Q: How does a binder grip a largely helical surface where positive and negative side chains lie among small nonpolar patches? That is the problem posed by this site on a cation transport ATPase from Halobacteroides halobius, possibly a single domain of the protein. The binder is a nanobody, numbered sequentially along its chain.

Target: MINSCLGGVKLETANFKVKGITSPQAKSSIESALNKLEGVSQAKFNLKQERQGQVNVKFDKQKTKLKDLKTEVRATGYEVS

Starting binder: QVQLVETGGGSVQAGDSLTLSCAASERISSMEFVGWYRQVPGKEREPVAALIPVRDRANYADSVEGRFTISRDNAKNTMYLRMSSLKPEDTAVYYCAAFEAIPGGRLKSYWGQGTQVTVSS

Computed backbone of the complex, before any changes:
């Protein structure tokens, strides 16, 4: 358990929309890809409506960046705003 | 302009292996990510595998995890999809694609013409 063990490190929360959901496996694919990133402590995907959802990620900004989170989700095959 | 050319498609039997190649006219390492997609007639194109060059990370669709491997050869500027334990449901036209980051947080996509993979029982 590494949360709070680094003094001065702030965990960030990112929220972003995902569109173009074409697979019933989208939740598992997105969450798995994000949880594999170093510095991600929690990643959740919630389908909101027709072919759209929202990602919520808690992460260590010293180990990964918002850009990296978005790239991982895009690489699973979906659009990110 | 990025040009992508797929090769290596063909007809095989269930359980066989096949490797697809995608030669790129620009450096794969300069892309935000590159990947393989497939399409069965009458269905939407679906993701199969992707590679994020800056992190050297691969992602796979659940249906191919453990059977397919995406890789690259930077010297040849070529990416590959090694497909093993092929099943009839893997039959599709396979496309390689590259996604270039452009200003405004947008992506510009480049697609090959596709190569047919047919797996018989």
């Amino acid at each position: 358990m590494i949360n709070s063990c680094l003094g001065g490190v702030k965990l960030e929360t990112a929220n972003f929309k995902v569109k173009g959901i074409t697979s019933p496996q989208a939740k598992s694919s997105i969450e798995s890809a994000l949880n594999k990133l170093e510095g991600v402590s929690q990643a959740k995907f919630n389908l909101k409506q027709e072919r759209q959802g929202q990602v919520n990620v808690k992460f260590d900004k010293q180990k990964t960046k918002l850009k990296d989170l978005k790239t991982e989700v895009r690489a699973t095959g979906y659009e990110v705003s | 302009q990025v040009q992508l050319v797929e090769t290596g498609g063909g007809s095989v039997q269930a359980g066989d292996s096949l490797t697809l190649s995608c030669a790129a006219s620009e450096r794969i390492s300069s892309m935000e990510f590159v990947g393989w997609y497939r399409q069965v007639p009458g269905k939407e194109r679906e993701p199969v595998a992707a590679l994020i060059p800056v992190r050297d990370r691969a992602n796979y669709a659940d249906s191919v995890e453990g059977r397919f491997t995406i890789s690259r050869d930077n010297a040849k500027n070529t990416m590959y999809l090694r497909m093993s334990s092929l099943k009839p449901e893997d039959t599709a036209v396979y496309y390689c694609a590259a996604f270039e980051a452009i200003p405004g947080g947008r992506l510009k996509s480049y697609w090959g013409q596709g190569t047919q993979v047919t797996v018989s029982s």

A: It has to match the charges while fitting the shape between them. All structures and binding outcomes here are computed, and none is measured.

Q: In what direction, if any, would I52L with R55A move predicted binding?

A: Sharply downward. In the binder's CDR2 loop, Ile52 rests on the target's Thr71, Glu72 and Ala75. Arg55 touches target Leu37, hydrogen-bonds to Thr64 and forms a salt bridge with Asp68. The mutant has no reliable placement, and either change could be responsible.

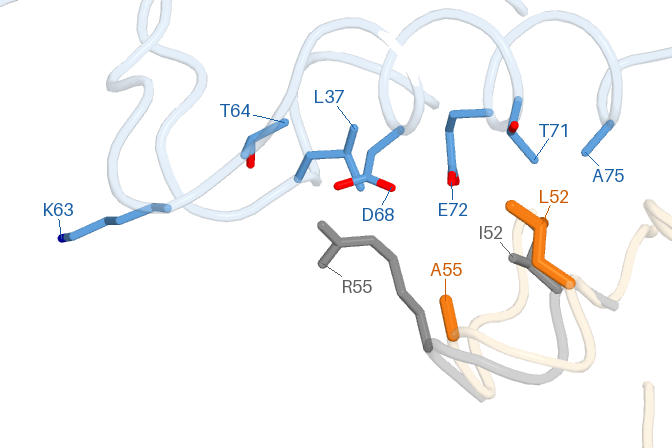
I52L and R55A near target Asp68, Thr71, Glu72 and Ala75, with old side chains gray, new ones orange and target residues blue. These views use one predicted model apiece and draw its polar contacts as dashes; some don't hold up in repeat predictions, and the text doesn't count them.

Q: Is R57Y predicted to bind worse than the best design so far?

A: Yes, far worse. Arg57 in CDR2 lies against the target's Lys36 and Leu37 and pairs with its Glu72. Neutral tyrosine cannot keep that salt bridge, which may be part of why no convincing complex emerges.

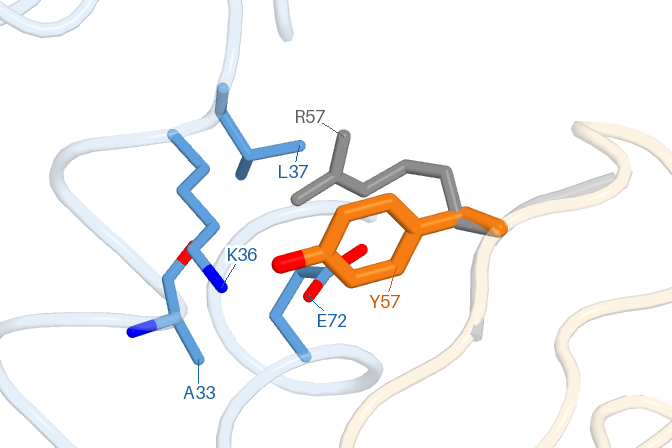
R57Y laid onto the earlier design's pose, near target Lys36, Leu37 and Glu72.

Q: For predicted binding, is A50F an upgrade or a downgrade?

A: A large downgrade. Ala50 in CDR2 meets the target's Ala75, and the mutant finds no dependable fit. Such close packing probably leaves no room for a ring.

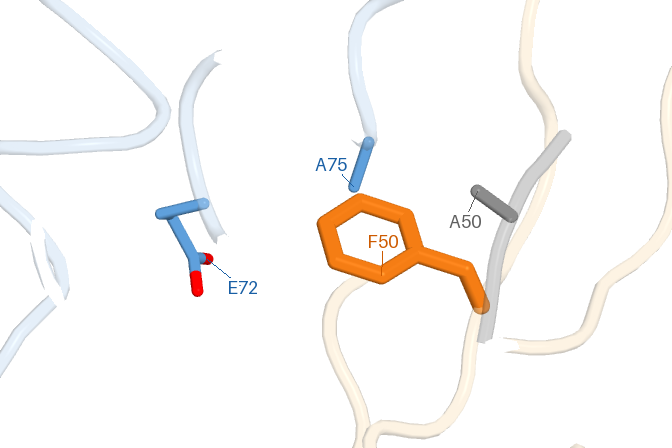
A50F near target Glu72 and Ala75.

Q: Evaluate I52F: better, worse or equivalent in the model?

A: Much worse, with no trustworthy pose. Phenylalanine is still nonpolar, so the likely trouble is shape where isoleucine fits against target Thr71, Glu72 and Ala75.

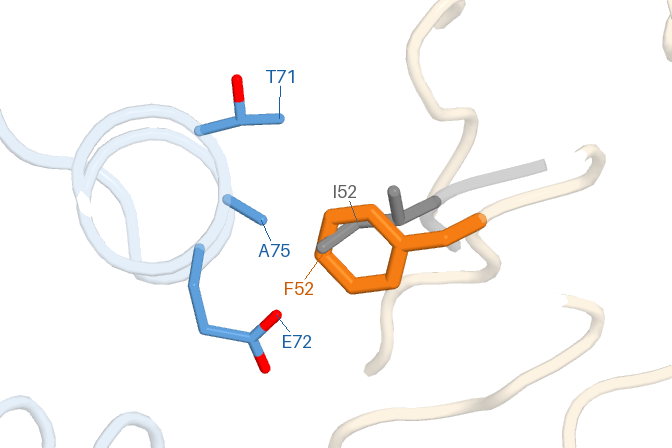
I52F near target Thr71, Glu72 and Ala75.

Q: Which way would N59D move predicted binding?

A: Steeply down. Asn59 in CDR2 hydrogen-bonds to the target's Glu72, while the mutant cannot be placed with confidence. Aspartate removes the donor and may repel that glutamate.

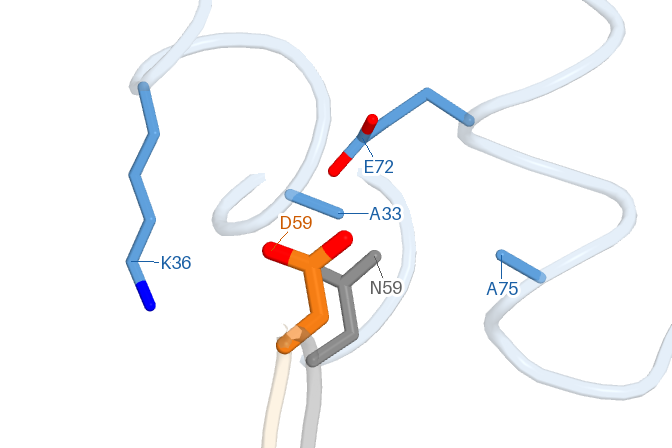
N59D near target Ala33, Lys36, Glu72 and Ala75.

Q: Do R55H and G105S together make a worse predicted binder?

A: No, it binds about the same. His55 only grazes target Asp68, giving up arginine's salt bridge and other contacts, and the binder's Arg57 leaves target Lys36. In CDR3, Ser105 just brushes target Arg74, as glycine does. The Asp68 pairing seems dispensable, unless serine compensates. The starting design stays.

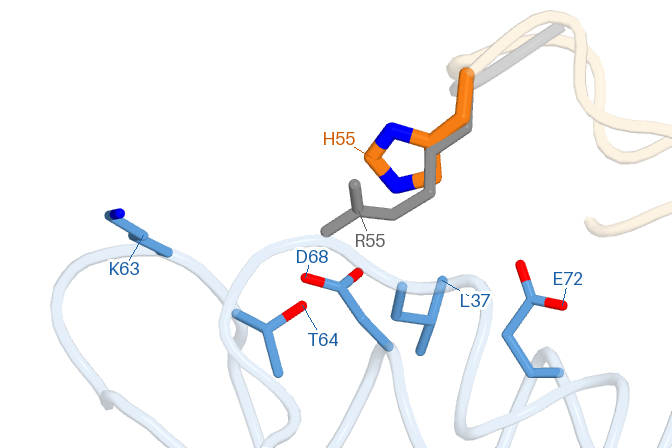
R55H near target Leu37, Thr64 and Asp68.

Q: Is G105D an upgrade or a downgrade in the predictions?

A: An upgrade, and it is carried forward. Where glycine hardly reaches target Arg74, aspartate forms a salt bridge with it. That pairing plausibly outweighs a contact lost between the binder's framework Asp62 and target Gln25.

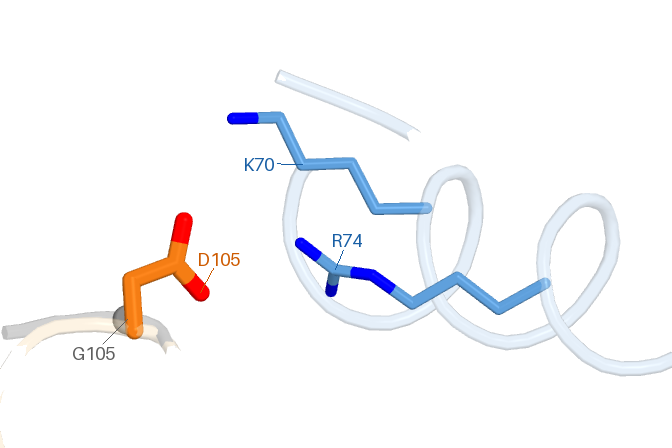
G105D near target Lys70 and Arg74.

Q: How do E32D and I52T together rate in the model: better, worse or equivalent?

A: Far worse, with no settled pose. Glu32 in CDR1 pairs with target Lys67 and hydrogen-bonds to Thr71, and aspartate may be too short to do so. Thr52 offers less nonpolar surface than isoleucine. Their effects cannot be separated.

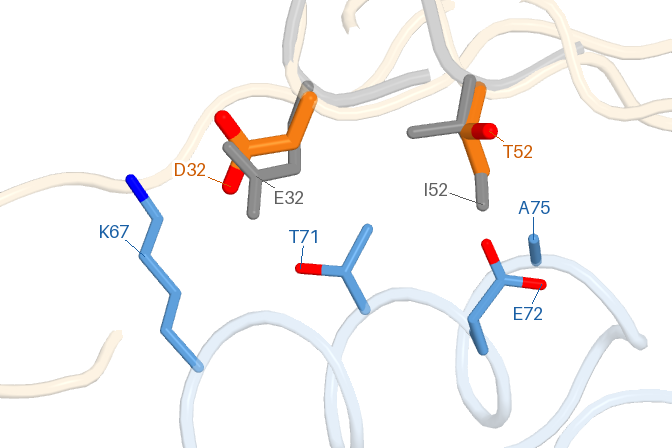
E32D and I52T near target Lys67, Thr71, Glu72 and Ala75.

Q: Where would N59R take predicted binding?

A: Downward. In the best design so far, Asn59 only skims target Ala33, Glu72 and Ala75. Arginine presses against Ala33, hydrogen-bonds to its backbone and pairs with Glu72. These added contacts do not explain the decline, but both charges fare poorly here.

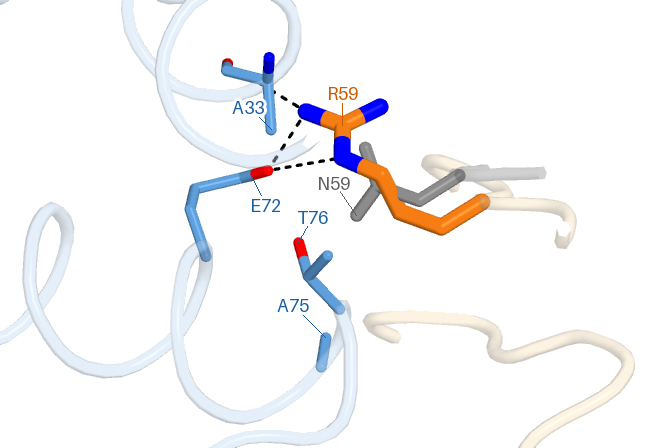
N59R near target Ala33, Glu72 and Ala75.

Q: Is the binder expected to be worse after F33E?

A: Yes, by a wide margin. Phe33 in CDR1 covers the target's Arg74 and Ala75, and the mutant has no credible placement. Although glutamate could in principle pair with arginine, this spot appears to need nonpolar packing.

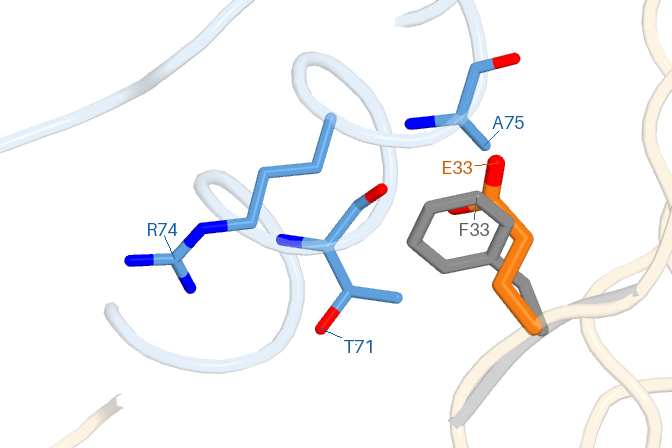
F33E laid onto the earlier design's pose, near target Thr71, Arg74 and Ala75.

Q: Would R57F be a predicted upgrade or downgrade?

A: A downgrade. Phe57 touches target Lys36 and Glu72 but loses the Leu37 contact and the salt bridge to Glu72. A new pairing of binder Glu65 with target Lys36 does not make up for it. Both aromatic replacements suggest that arginine's charge matters.

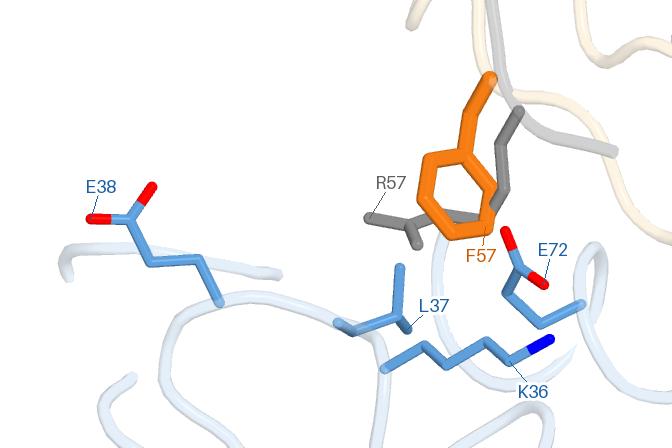
R57F near target Lys36, Leu37 and Glu72.

Q: Evaluate A50N with D105N: is predicted binding better, worse or equivalent?

A: Much worse, and the pose becomes uncertain. Asn50 brings a larger, polar group toward target Ala75, while Asn105 lacks the charge that pairs with target Arg74. Earlier designs dock with a neutral residue at 105, so Asn50 is the likelier cause, though it is not isolated.

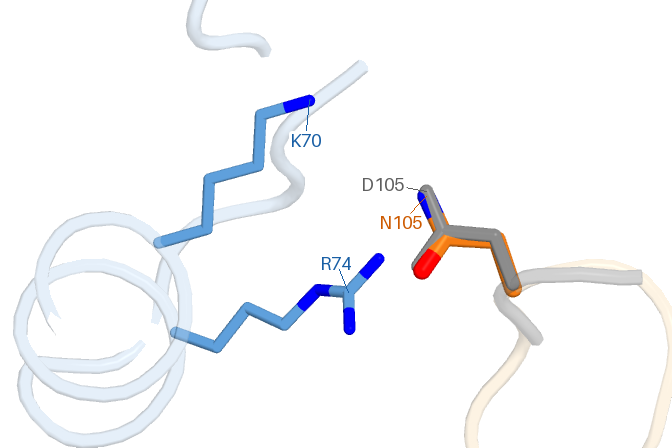
D105N near target Lys70 and Arg74.

Q: In what direction would I52A with N59Y shift modelled binding?

A: Strongly downward, leaving no reliable complex. Ala52 removes much of the side chain that meets target Thr71, Glu72 and Ala75. Tyr59 adds a ring where asparagine makes only light contact. Lost packing, crowding or both could be responsible.

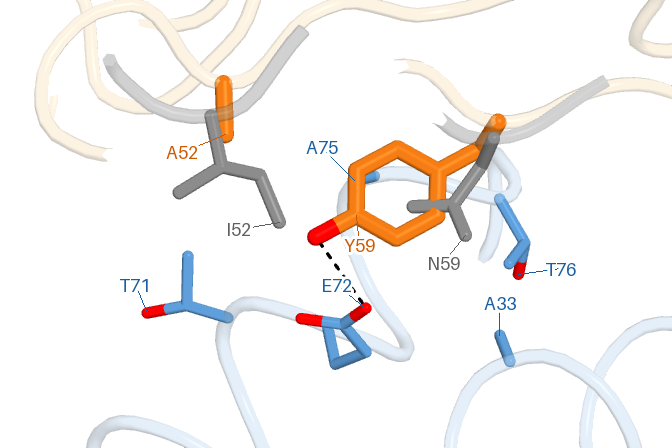
I52A and N59Y near target Ala33, Thr71, Glu72 and Ala75.

Q: Does A58T give a worse predicted binder than the best design so far?

A: No, it binds better, and the change is kept. Neither alanine nor threonine at this CDR2 position has lasting contact with the target, so contacts offer no explanation. Threonine might steady the strand beside the binder's Arg57.

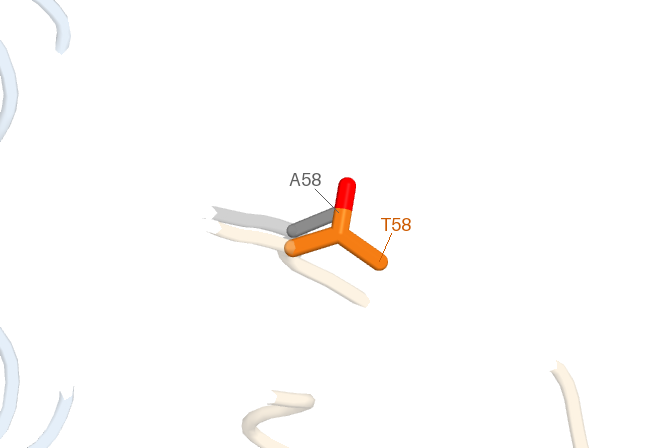
A58T, with no target residue close enough to be drawn.

Q: Are F33Y and I52T together an upgrade or a downgrade in the model?

A: A severe downgrade, without a dependable pose. Each adds a hydroxyl to a nonpolar side chain that rests on target Ala75. I52T also appears in an earlier mutant that fares badly, so tyrosine itself cannot be judged.

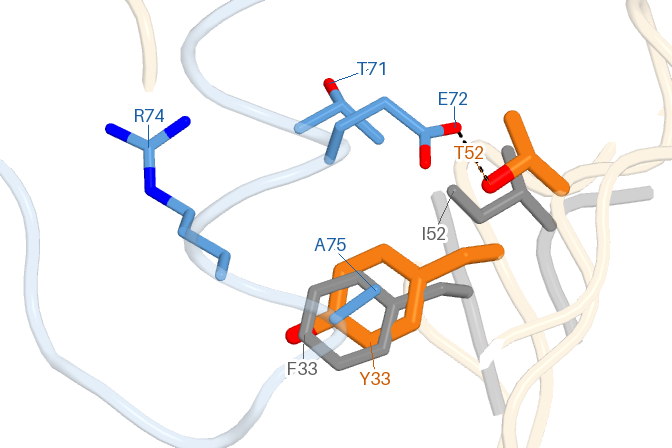
F33Y and I52T near target Thr71, Glu72, Arg74 and Ala75.

Q: Evaluate A101S with L107V: a better, worse or equivalent predicted binder?

A: Better, and both CDR3 changes are carried forward. Ala101 has no steady target contact, whereas serine hydrogen-bonds to target Lys67. Val107 keeps leucine's packing on target Arg74, and the binder's Glu32 gains a salt bridge to that arginine. The new polar contacts may explain the gain, but neither change earns the credit alone.

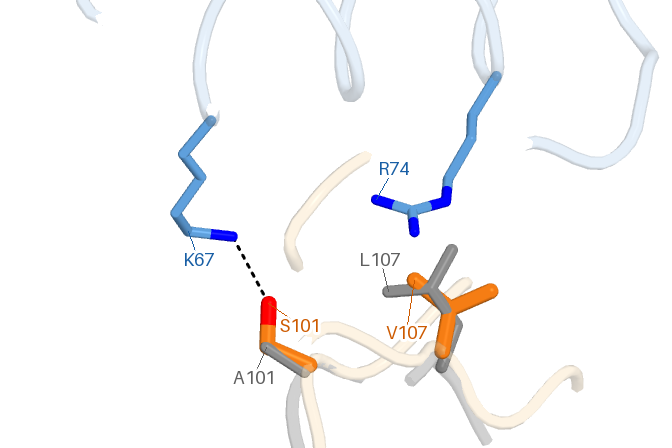
A101S and L107V near target Lys67 and Arg74.

Q: Which way, if any, would I52G move predicted binding?

A: Far downward, with no convincing fit. Glycine has no side chain to lay against target Thr71, Glu72 and Ala75, and it may loosen the loop. Together with I52F, this suggests a need for isoleucine's size and shape.

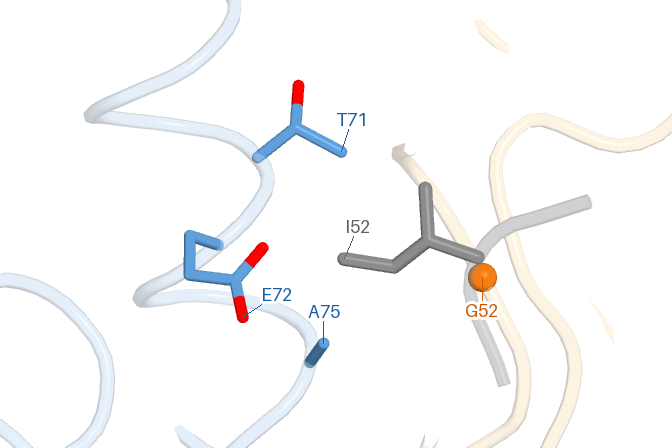
I52G near target Thr71, Glu72 and Ala75.

Q: Is F33L expected to bind worse than the best design so far?

A: No, about the same, and it is not adopted. Leucine covers target Arg74 and Ala75 as phenylalanine does, so the ring seems optional. The binder's Tyr37 and Asn59 gain packing on target Gly77 and Ala75 respectively, while its Arg57 leaves target Leu37 and its Asp105 loses a salt bridge to target Lys70.

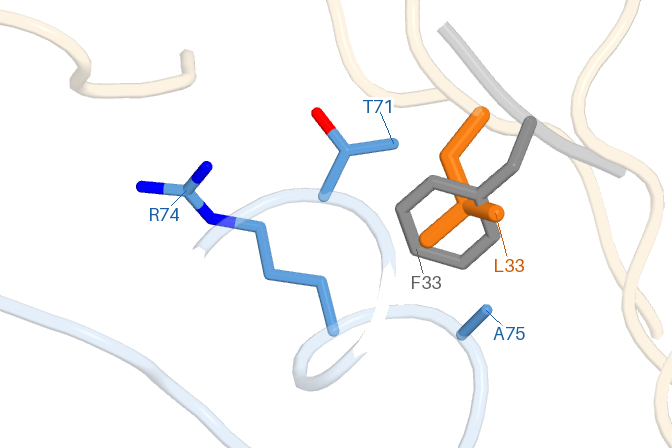
F33L near target Thr71, Arg74 and Ala75.

Q: Which design is best overall?

A: The one carrying A58T, A101S, G105D and L107V. It is predicted to bind far better than the start, with moderate confidence in its interface.

Final binder: QVQLVETGGGSVQAGDSLTLSCAASERISSMEFVGWYRQVPGKEREPVAALIPVRDRTNYADSVEGRFTISRDNAKNTMYLRMSSLKPEDTAVYYCAAFESIPGDRVKSYWGQGTQVTVSS

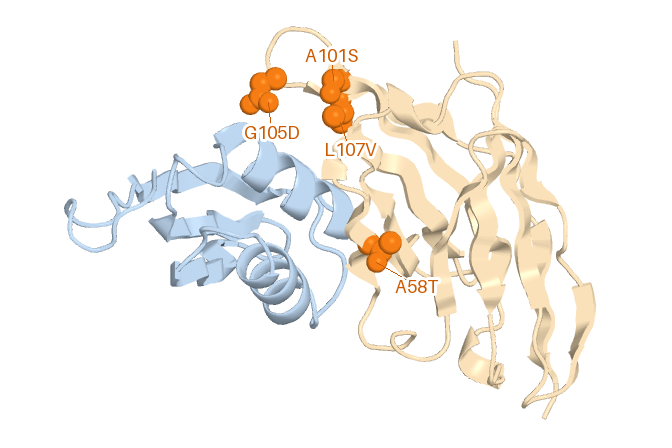
The final complex, with the target pale blue, the binder pale orange and side chains that differ from the start as orange spheres.

Q: What does this target want from a binder?

A: The predictions favor a snug nonpolar center over target Ala75, made of the binder's small Ala50, branched Ile52, and phenylalanine or leucine at 33.

Around it they favor complementary polar groups. The binder's Arg57 pairs with target Glu72, and its Glu32, Ser101 and Asp105 engage the target's basic patch of Lys67, Lys70 and Arg74. Binder Val107 packs against that arginine, and Thr58 helps without steady contact. The binder's Arg55 pairs with target Asp68 but looks more replaceable. Its framework Glu44 and Pro47, left unchanged throughout, meet target Arg51 and Thr76 respectively.

In the binder, the predictions argue against bulk at 50, replacing Ile52, an acid at 33, aromatics at 57 and either charge at 59, even one that adds contacts.